# Mutating a helical minibinder against a UspA domain protein

The target was a UspA domain-containing protein from Actinomycetes, possibly a single domain of it: MRQAYGEHTMNSEARILIGFDGTPTAEHAIREAARLLGARRALVVTVWEAGQAFSPLNLPISGLEGAPVTVDVRTGLEVDQAAYETARQLARAGARLAVEHGFDATGHAVADDVTVADTLVRLAAETGAAAVVVGAHRHGGLSKLLLGSTSSAVIERAGCPVVVIRGE

The starting design was an 81-residue minibinder: LSPATKAHIAAALKLKSDVEDEIVVLKAEKAGYEAELAGTEEGSDRWEELVDKIDTHELFLELSYIKIRKAEHKVRQLRAL

Structure prediction before any mutation:
Amino acid sequence: MRQAYGEHTMNSEARILIGFDGTPTAEHAIREAARLLGARRALVVTVWEAGQAFSPLNLPISGLEGAPVTVDVRTGLEVDQAAYETARQLARAGARLAVEHGFDATGHAVADDVTVADTLVRLAAETGAAAVVVGAHRHGGLSKLLLGSTSSAVIERAGCPVVVIRGE
Amino acid sequence: LSPATKAHIAAALKLKSDVEDEIVVLKAEKAGYEAELAGTEEGSDRWEELVDKIDTHELFLELSYIKIRKAEHKVRQLRAL
């Protein structure tokens, strides 16, 4: 099925995947993507971190000093439910913004697999995304582009074009 | 492996086990709500309450499986140190 690279780069029927965390940078990325890519099908995705309660699952490897912390499972599920509901509302808001700017968009809250980047890369492959849109921050008064760990990992690992929108 | 690393592995495995136990409880509670729902008048206050409880339990089950996958991944990471 896949032909030459150029024939698959901007398939107008394939969706673009837009990472959305509700920040002004992410809102800007939706608006700029709409201006640059035109009326397209879009999937606005808010990746949320399940297991935010105190848990050994959240400790970085480098921070393994001391005893691990545990939390009651039911309490942890209630915290996760609240985080999911927040992410769902963010994804819906991002989708509404995308529709306002001409996309045919739906919003999706997705629990992270291992990392946010892993999740975005997996979803892009599963949906056959034409591109992944991610935002990047500007550093203070400097014009330098700062890529977070998520944006850098998506760029390195995605099997489709990645559009990086600088924050303003 | 360091003693701290071994303790964190043990904690992740205990979390997995505790979540597996909670899944059993969640399924039993959900089945009870479903059985009661079958005998409850659609549209009544209790009917709506039971639907909400069932929906919440379905979400909790989904979240529980995510916690298990994350615990398993964390153990693999820690064992690779």

The binder laid two helices across a site of mixed hydrophobic and charged character. Its first helix met target residues Pro56, Leu57, Leu64, Pro68, Val73 and Arg74. Its second covered the target's helical stretch from Arg74 to Tyr84 and also reached Trp48, Ala50, Ile61 and Asp112.

All structures and outcomes here came from computational prediction, not measurement, and real binding may differ. Each variant mutated the binder and was compared with the working design, meaning the best one up to that point.

## Ser64 to Asn

Mutating Ser64 to Asn in the second helix gave a variant that ranked far worse. The serine had only grazed target Leu77, and with asparagine the binder could not be placed reliably. Asparagine is a poor helix former, which may have mattered, but the contacts did not explain so large a drop.

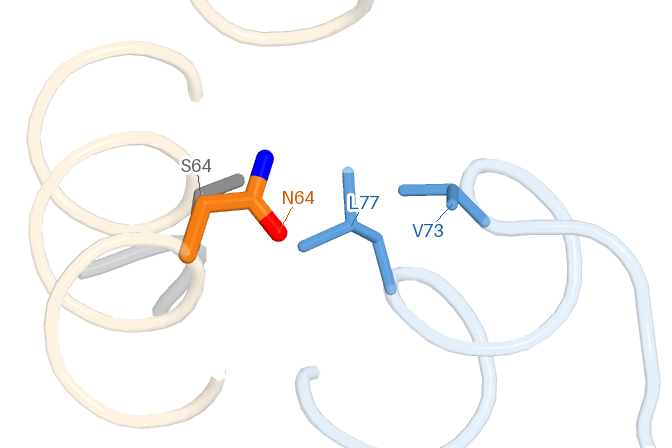
Ser64 to Asn near target Val73 and Leu77, with the old side chain in gray, the new one in orange and target residues in blue. Dashes in these pictures mark polar contacts in a single prediction; the description keeps to bonds found in a majority of the models.

## Lys70 to Gly

With Lys70 changed to Gly, the design ranked worse. This second-helix lysine had formed a salt bridge with target Asp112 and a hydrogen bond to the backbone of target Ala50. The variant yielded no trustworthy arrangement of the complex. Glycine can supply neither side-chain interaction, and its flexibility may also have loosened the helix.

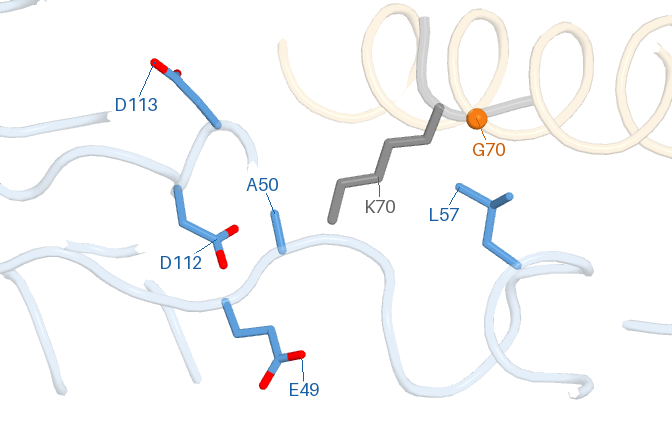
Lys70 to Gly, with target Ala50, Leu57, Asp112 and Asp113.

## Thr5 to Met and Lys70 to Thr

The modelled interface deteriorated when Thr5 to Met was paired with Lys70 to Thr. Early in the first helix, Met5 rested against target Ile61, whereas threonine had skimmed target Leu64. Thr70 touched target Leu57 but lacked the lysine's bonds to target Ala50 and Asp112. Their loss was a plausible cause, given the glycine result, although Met5 could have contributed.

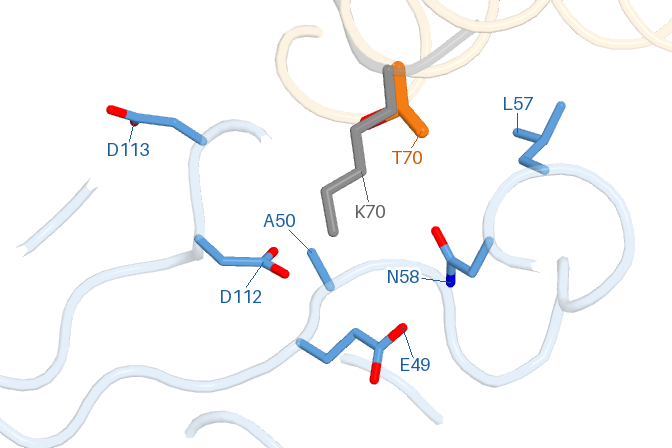
Lys70 to Thr among target Ala50, Leu57, Asn58 and Asp112.

## Glu29 to Gln and Gln77 to Val

Glu29 to Gln, made together with Gln77 to Val, ranked worse. In the first helix, removing the charge at position 29 reduced a salt bridge with target Arg74 to a glancing contact. In the second, Val77 sat more fully against target Ile61 than glutamine had. The added packing apparently did not make up for the lost charge pair.

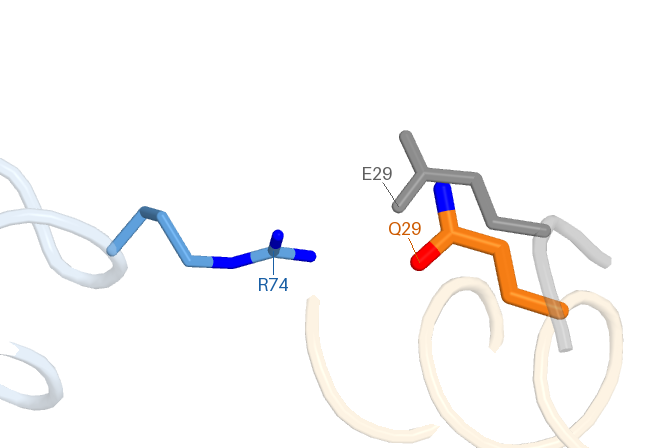
Glu29 to Gln beside target Arg74.

## Ala12 to Pro and Leu59 to Val

A variant combining Ala12 to Pro with Leu59 to Val ranked worse. The shorter Val59, in the second helix, still met target Gln81 but no longer reached Tyr84. Pro12 lost alanine's faint contact with target Pro56, while its first-helix neighbours lost packing against target Pro68 and Leu57. Proline interrupts helical hydrogen bonding, so local distortion was one possible cause and the smaller side chain at 59 another.

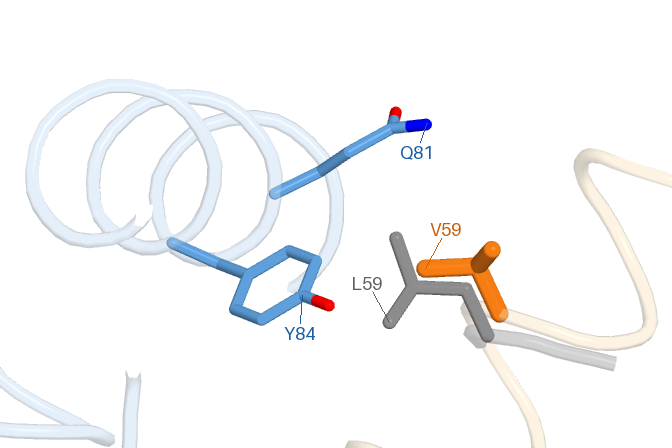
Leu59 to Val with target Gln81 and Tyr84.

## Leu63 to Trp and Lys67 to Gly

The modelled interface improved greatly with Leu63 to Trp and Lys67 to Gly, a turn apart on the second helix. Leucine had contacted target Trp48, Leu77 and Asp80; tryptophan kept these and added Ala50, Gln81 and Tyr84. Gly67 gave up packing against target Leu77 and a salt bridge with Asp80, and only brushed target Phe54.

The binder also shifted, bringing its Ala4 against target Ile61 and its His8 and Ala12 to target Leu57, while packing on target Pro68 was lost. The broad indole ring probably covered the site better, perhaps helped by room that glycine freed, but neither mutation was tested alone. Both entered the working design.

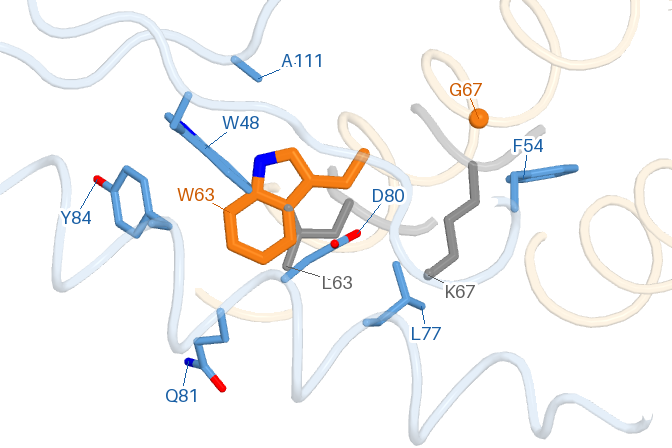
Leu63 to Trp and Lys67 to Gly, with target Trp48, Phe54, Leu77, Asp80, Gln81 and Tyr84.

## Glu29 to Asn

Changing Glu29 to Asn ranked worse than the new working design. The shorter, neutral side chain lost the salt bridge to target Arg74 and found no lasting partner, and contacts near the start of the first helix rearranged. Together with the glutamine variant, this suggested that the negative charge mattered here.

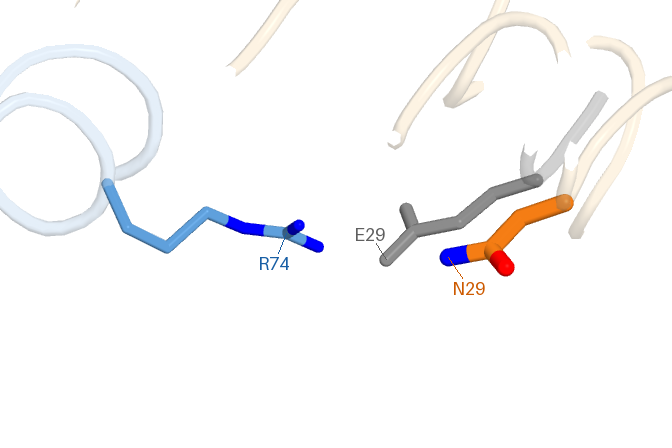
Glu29 to Asn near target Arg74.

## Phe60 to Thr

On mutation of Phe60 to Thr, the modelled interface deteriorated sharply. From the second helix, the phenyl ring had lain across target Arg74, Leu77 and Gln81. Threonine kept the Leu77 contact and hydrogen-bonded to Gln81 but no longer packed against Arg74. A polar bond seemed a poor substitute for a wide aromatic face.

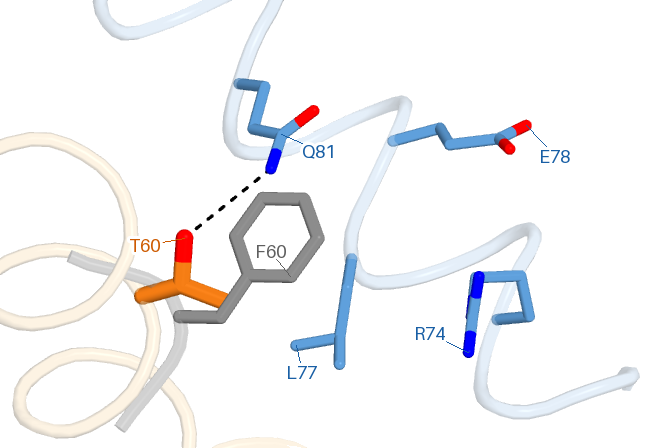
Phe60 to Thr, with target Arg74, Leu77, Glu78 and Gln81.

## Thr5 to His

The Thr5 to His variant ranked worse. Threonine had been at the fringe of target Ile61, whereas histidine settled against target Leu64. The first helix gained packing on target Pro68, but Ala4 left target Ile61, and His8 and Ala12 lost interactions with target Leu57. That exchange may have been unfavorable despite the fuller contact at position 5.

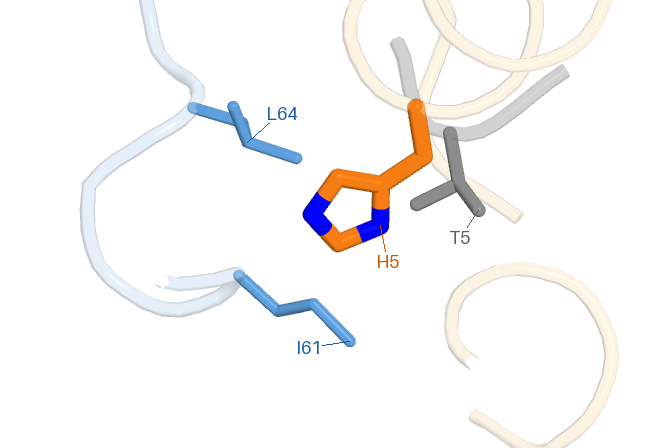
Thr5 to His near target Ile61 and Leu64, with the old binder overlaid on the new pose.

## Ala4 to Ile, Leu26 to Val and Phe60 to Tyr

Together, Ala4 to Ile, Leu26 to Val and Phe60 to Tyr ranked worse. In the first helix, position 4 switched from target Ile61 to Glu65, and position 26 stayed marginally in touch with target Arg74 while leaving Leu77. Tyr60 added a hydrogen bond to target Gln81 but lost packing against Arg74. Binder His8 and Ala12 again lost interactions with target Leu57. This variant alone could not show which mutation was responsible.

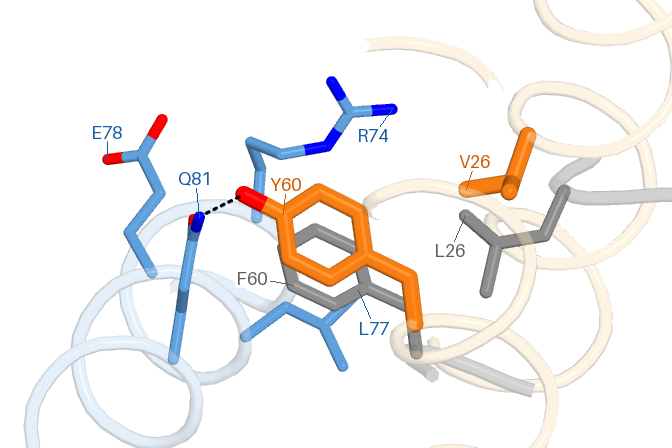
Phe60 to Tyr and Leu26 to Val, with target Arg74, Leu77, Glu78 and Gln81.

## Glu22 to Ile

Glu22 to Ile caused the modelled interface to deteriorate. Isoleucine preserved this first-helix position's packing against target Val73 but could not form glutamate's salt bridge with target Arg74, and contacts earlier in the helix shifted too. As at position 29, the target's arginine appeared to favor an acidic partner.

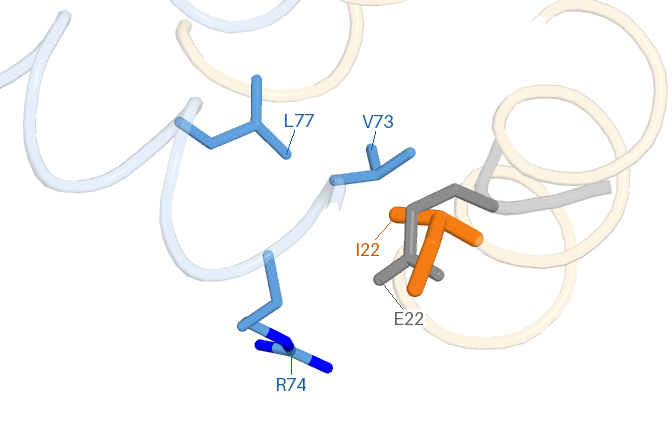
Glu22 to Ile beside target Val73, Arg74 and Leu77.

## Phe60 to Tyr

On its own, Phe60 to Tyr left the ranking essentially unchanged. The ring still covered target Arg74, Leu77 and Gln81, and a new hydrogen bond to Gln81 brought no evident benefit. The earlier triple variant had therefore probably suffered from Ile4, Val26 or the combination. The working design kept Phe60.

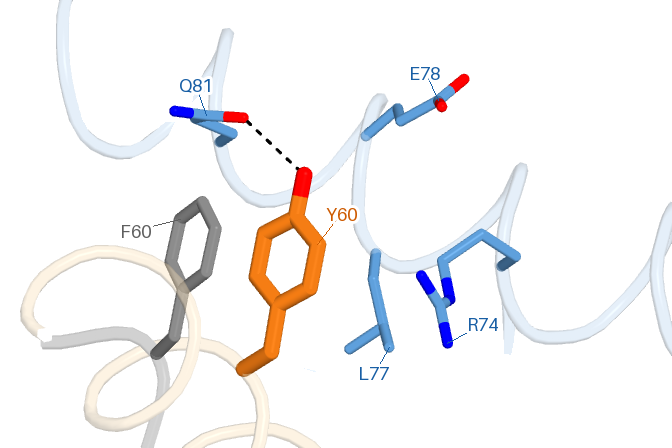
Phe60 to Tyr among target Arg74, Leu77, Glu78 and Gln81.

## Glu22 to Ala and Phe60 to Asp

Pairing Glu22 to Ala with Phe60 to Asp produced a variant that ranked far worse. Ala22 still touched target Val73 but lost the salt bridge to target Arg74. Asp60, like threonine before it, met target Leu77 and hydrogen-bonded to Gln81 without packing against Arg74. Both mutations thus withdrew contacts from the same arginine, and the new carboxylate may also have been repelled by nearby target Glu78.

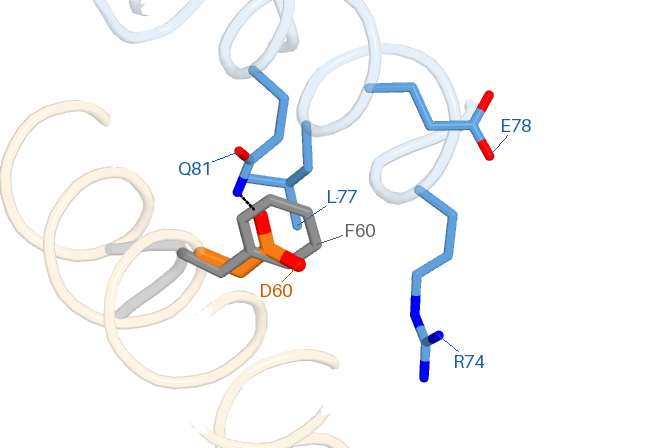
Phe60 to Asp, with target Arg74, Leu77, Glu78 and Gln81.

## Lys16 to Glu

The charge reversal Lys16 to Glu, in the first helix, ranked worse. Lysine had made only slight contact with target Phe54, and glutamate had no consistent partner. Earlier in the helix, contacts moved from target Leu57 and Ile61 toward Gly66 and Pro68. The target's net negative charge may have played a part, but the local contacts offered little explanation.

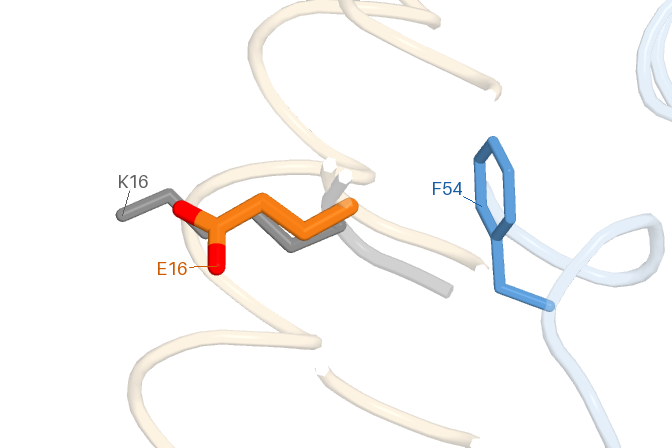
Lys16 to Glu near target Phe54.

## Ala12 to Leu

Mutating Ala12 to Leu improved the modelled interface. Alanine had reached only target Leu57, while leucine spanned both Pro56 and Leu57. Binder Ala11 also gained packing on target Pro56, and binder His8 moved its hydrogen bond from the backbone of target Leu57 to that of Pro56. A larger hydrophobic residue that, unlike proline, favors a helix seemed to suit this patch. Leu12 was carried forward.

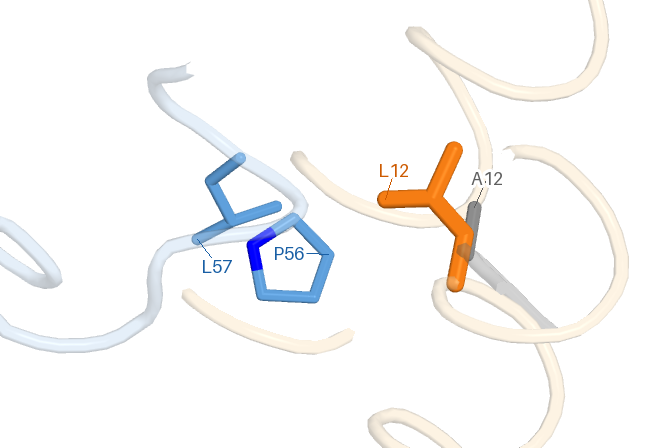
Ala12 to Leu beside target Pro56 and Leu57.

## Ala11 to Ser and Lys70 to Met

With Ala11 to Ser and Lys70 to Met, the design ranked far worse. Ser11 contacted target Val69 instead of Pro56, and binder His8 and Leu12 lost their Pro56 interactions too. Met70 retained packing against target Leu57 but neither the hydrogen bond to target Ala50 nor the salt bridge to Asp112. Methionine resembles lysine in length, so the missing amino group was again a likely factor, alongside the disturbed first helix.

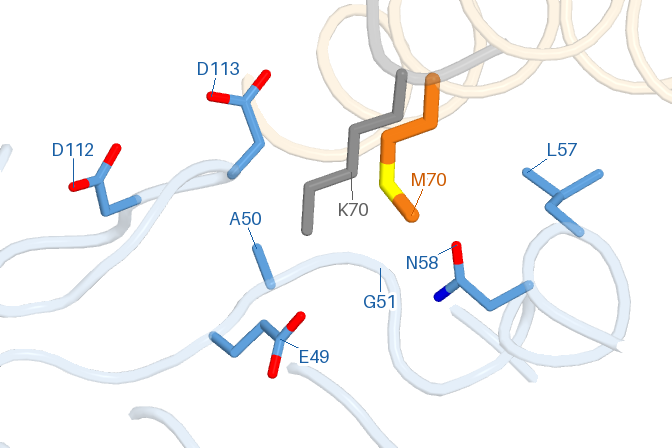
Lys70 to Met among target Ala50, Leu57, Asp112 and Asp113.

## Phe60 to Trp, Gly67 to Tyr and His73 to Arg

The second-helix combination of Phe60 to Trp, Gly67 to Tyr and His73 to Arg ranked better. Trp60 maintained aromatic packing against target Arg74, Leu77 and Glu78, and hydrogen-bonded to Gln81. Where glycine had scarcely reached target Leu57, Tyr67 contacted target Ala50, Gly51, Phe54 and Leu77 and formed a hydrogen bond with Asp80. His73 had lacked a regular partner, but Arg73 made a salt bridge and a backbone hydrogen bond with target Asp113 and lay against Val114.

Filling the space at 67 and pairing a charge with the target's acidic loop were both plausible gains, though no mutation could be credited individually. All three joined the working design.

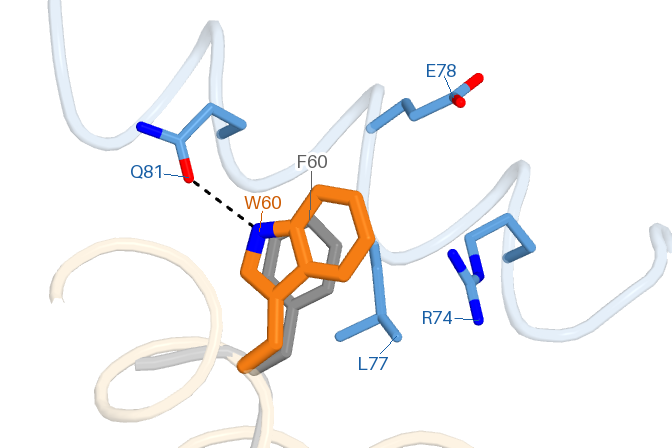
Phe60 to Trp, with target Arg74, Leu77, Glu78 and Gln81.

## Leu15 to Tyr, Val19 to Met and Ala71 to Arg

The modelled interface deteriorated with Leu15 to Tyr, Val19 to Met and Ala71 to Arg. In the first helix, Tyr15 kept target Phe54 but traded Leu57 for Val71 and Val73, while Met19 met target Val73 just as valine had. Position 71, in the second helix, exchanged a faint contact with target Leu57 for one with Phe54. Binder Leu12 also lost target Leu57, and His8 and Ala11 lost packing, so the added bulk may have displaced the first helix.

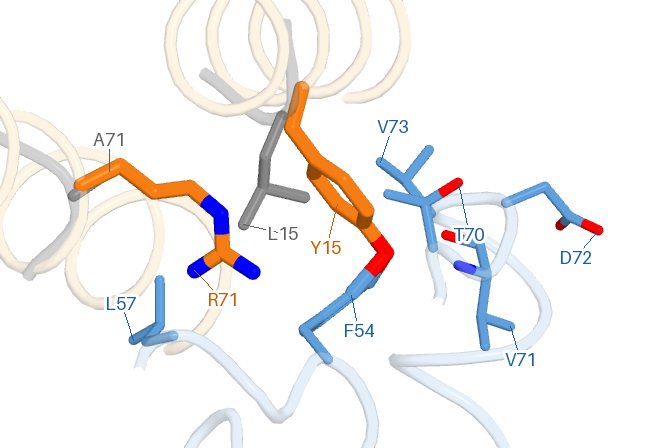
Leu15 to Tyr and Ala71 to Arg, with target Phe54, Leu57, Val71 and Val73.

## The resulting design

The best design carried Ala12 to Leu, Phe60 to Trp, Leu63 to Trp, Lys67 to Tyr (by way of glycine) and His73 to Arg. It ranked far better than the starting design, and its interface was predicted with confidence.

Its sequence was: LSPATKAHIAALLKLKSDVEDEIVVLKAEKAGYEAELAGTEEGSDRWEELVDKIDTHELWLEWSYIYIRKAERKVRQLRAL

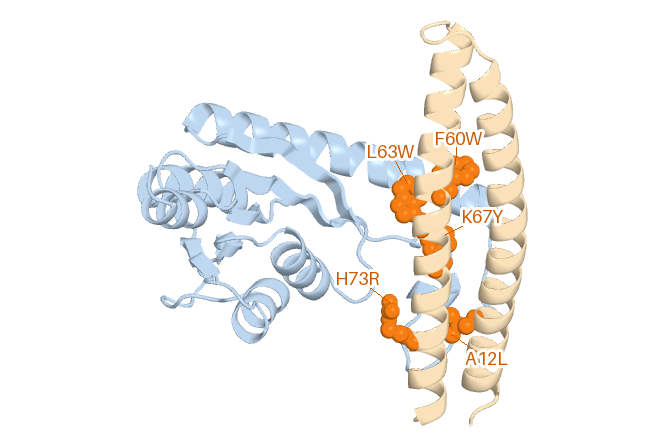
The whole final complex, with the target in pale blue, the binder in pale orange and side chains that differ from the start as orange spheres.

## What the predictions favored for this target

The predictions favored large aromatic side chains on the binder's second helix, around target Leu77. Trp63 stretched from target Trp48 to Tyr84, and Tyr67 linked target Phe54 and Asp80, although each arrived with other mutations. At binder position 60, phenylalanine and tyrosine were about equal and tryptophan was part of an improvement, whereas variants with threonine or aspartate ranked far worse despite a new hydrogen bond.

Around this core, they favored complementary charges. Binder Glu22 and Glu29 paired with target Arg74, binder Lys70 with target Asp112, and binder Arg69 and Arg73 with target Asp113. On the first helix, leucines at 12 and 15 covered the hydrophobic patch of target Phe54, Pro56 and Leu57, with binder His8 and Lys74 hydrogen-bonding to the adjacent target backbone.

The clearest change to avoid was removing the charge at binder position 22, 29 or 70, since every variant that did so ranked lower. The predictions also argued against small polar residues at 60, asparagine at 64, glutamate at 16 and histidine at 5. Less certainly, because they came in combinations, proline at 12 and extra bulk at 15, 19 and 71 were disfavored too.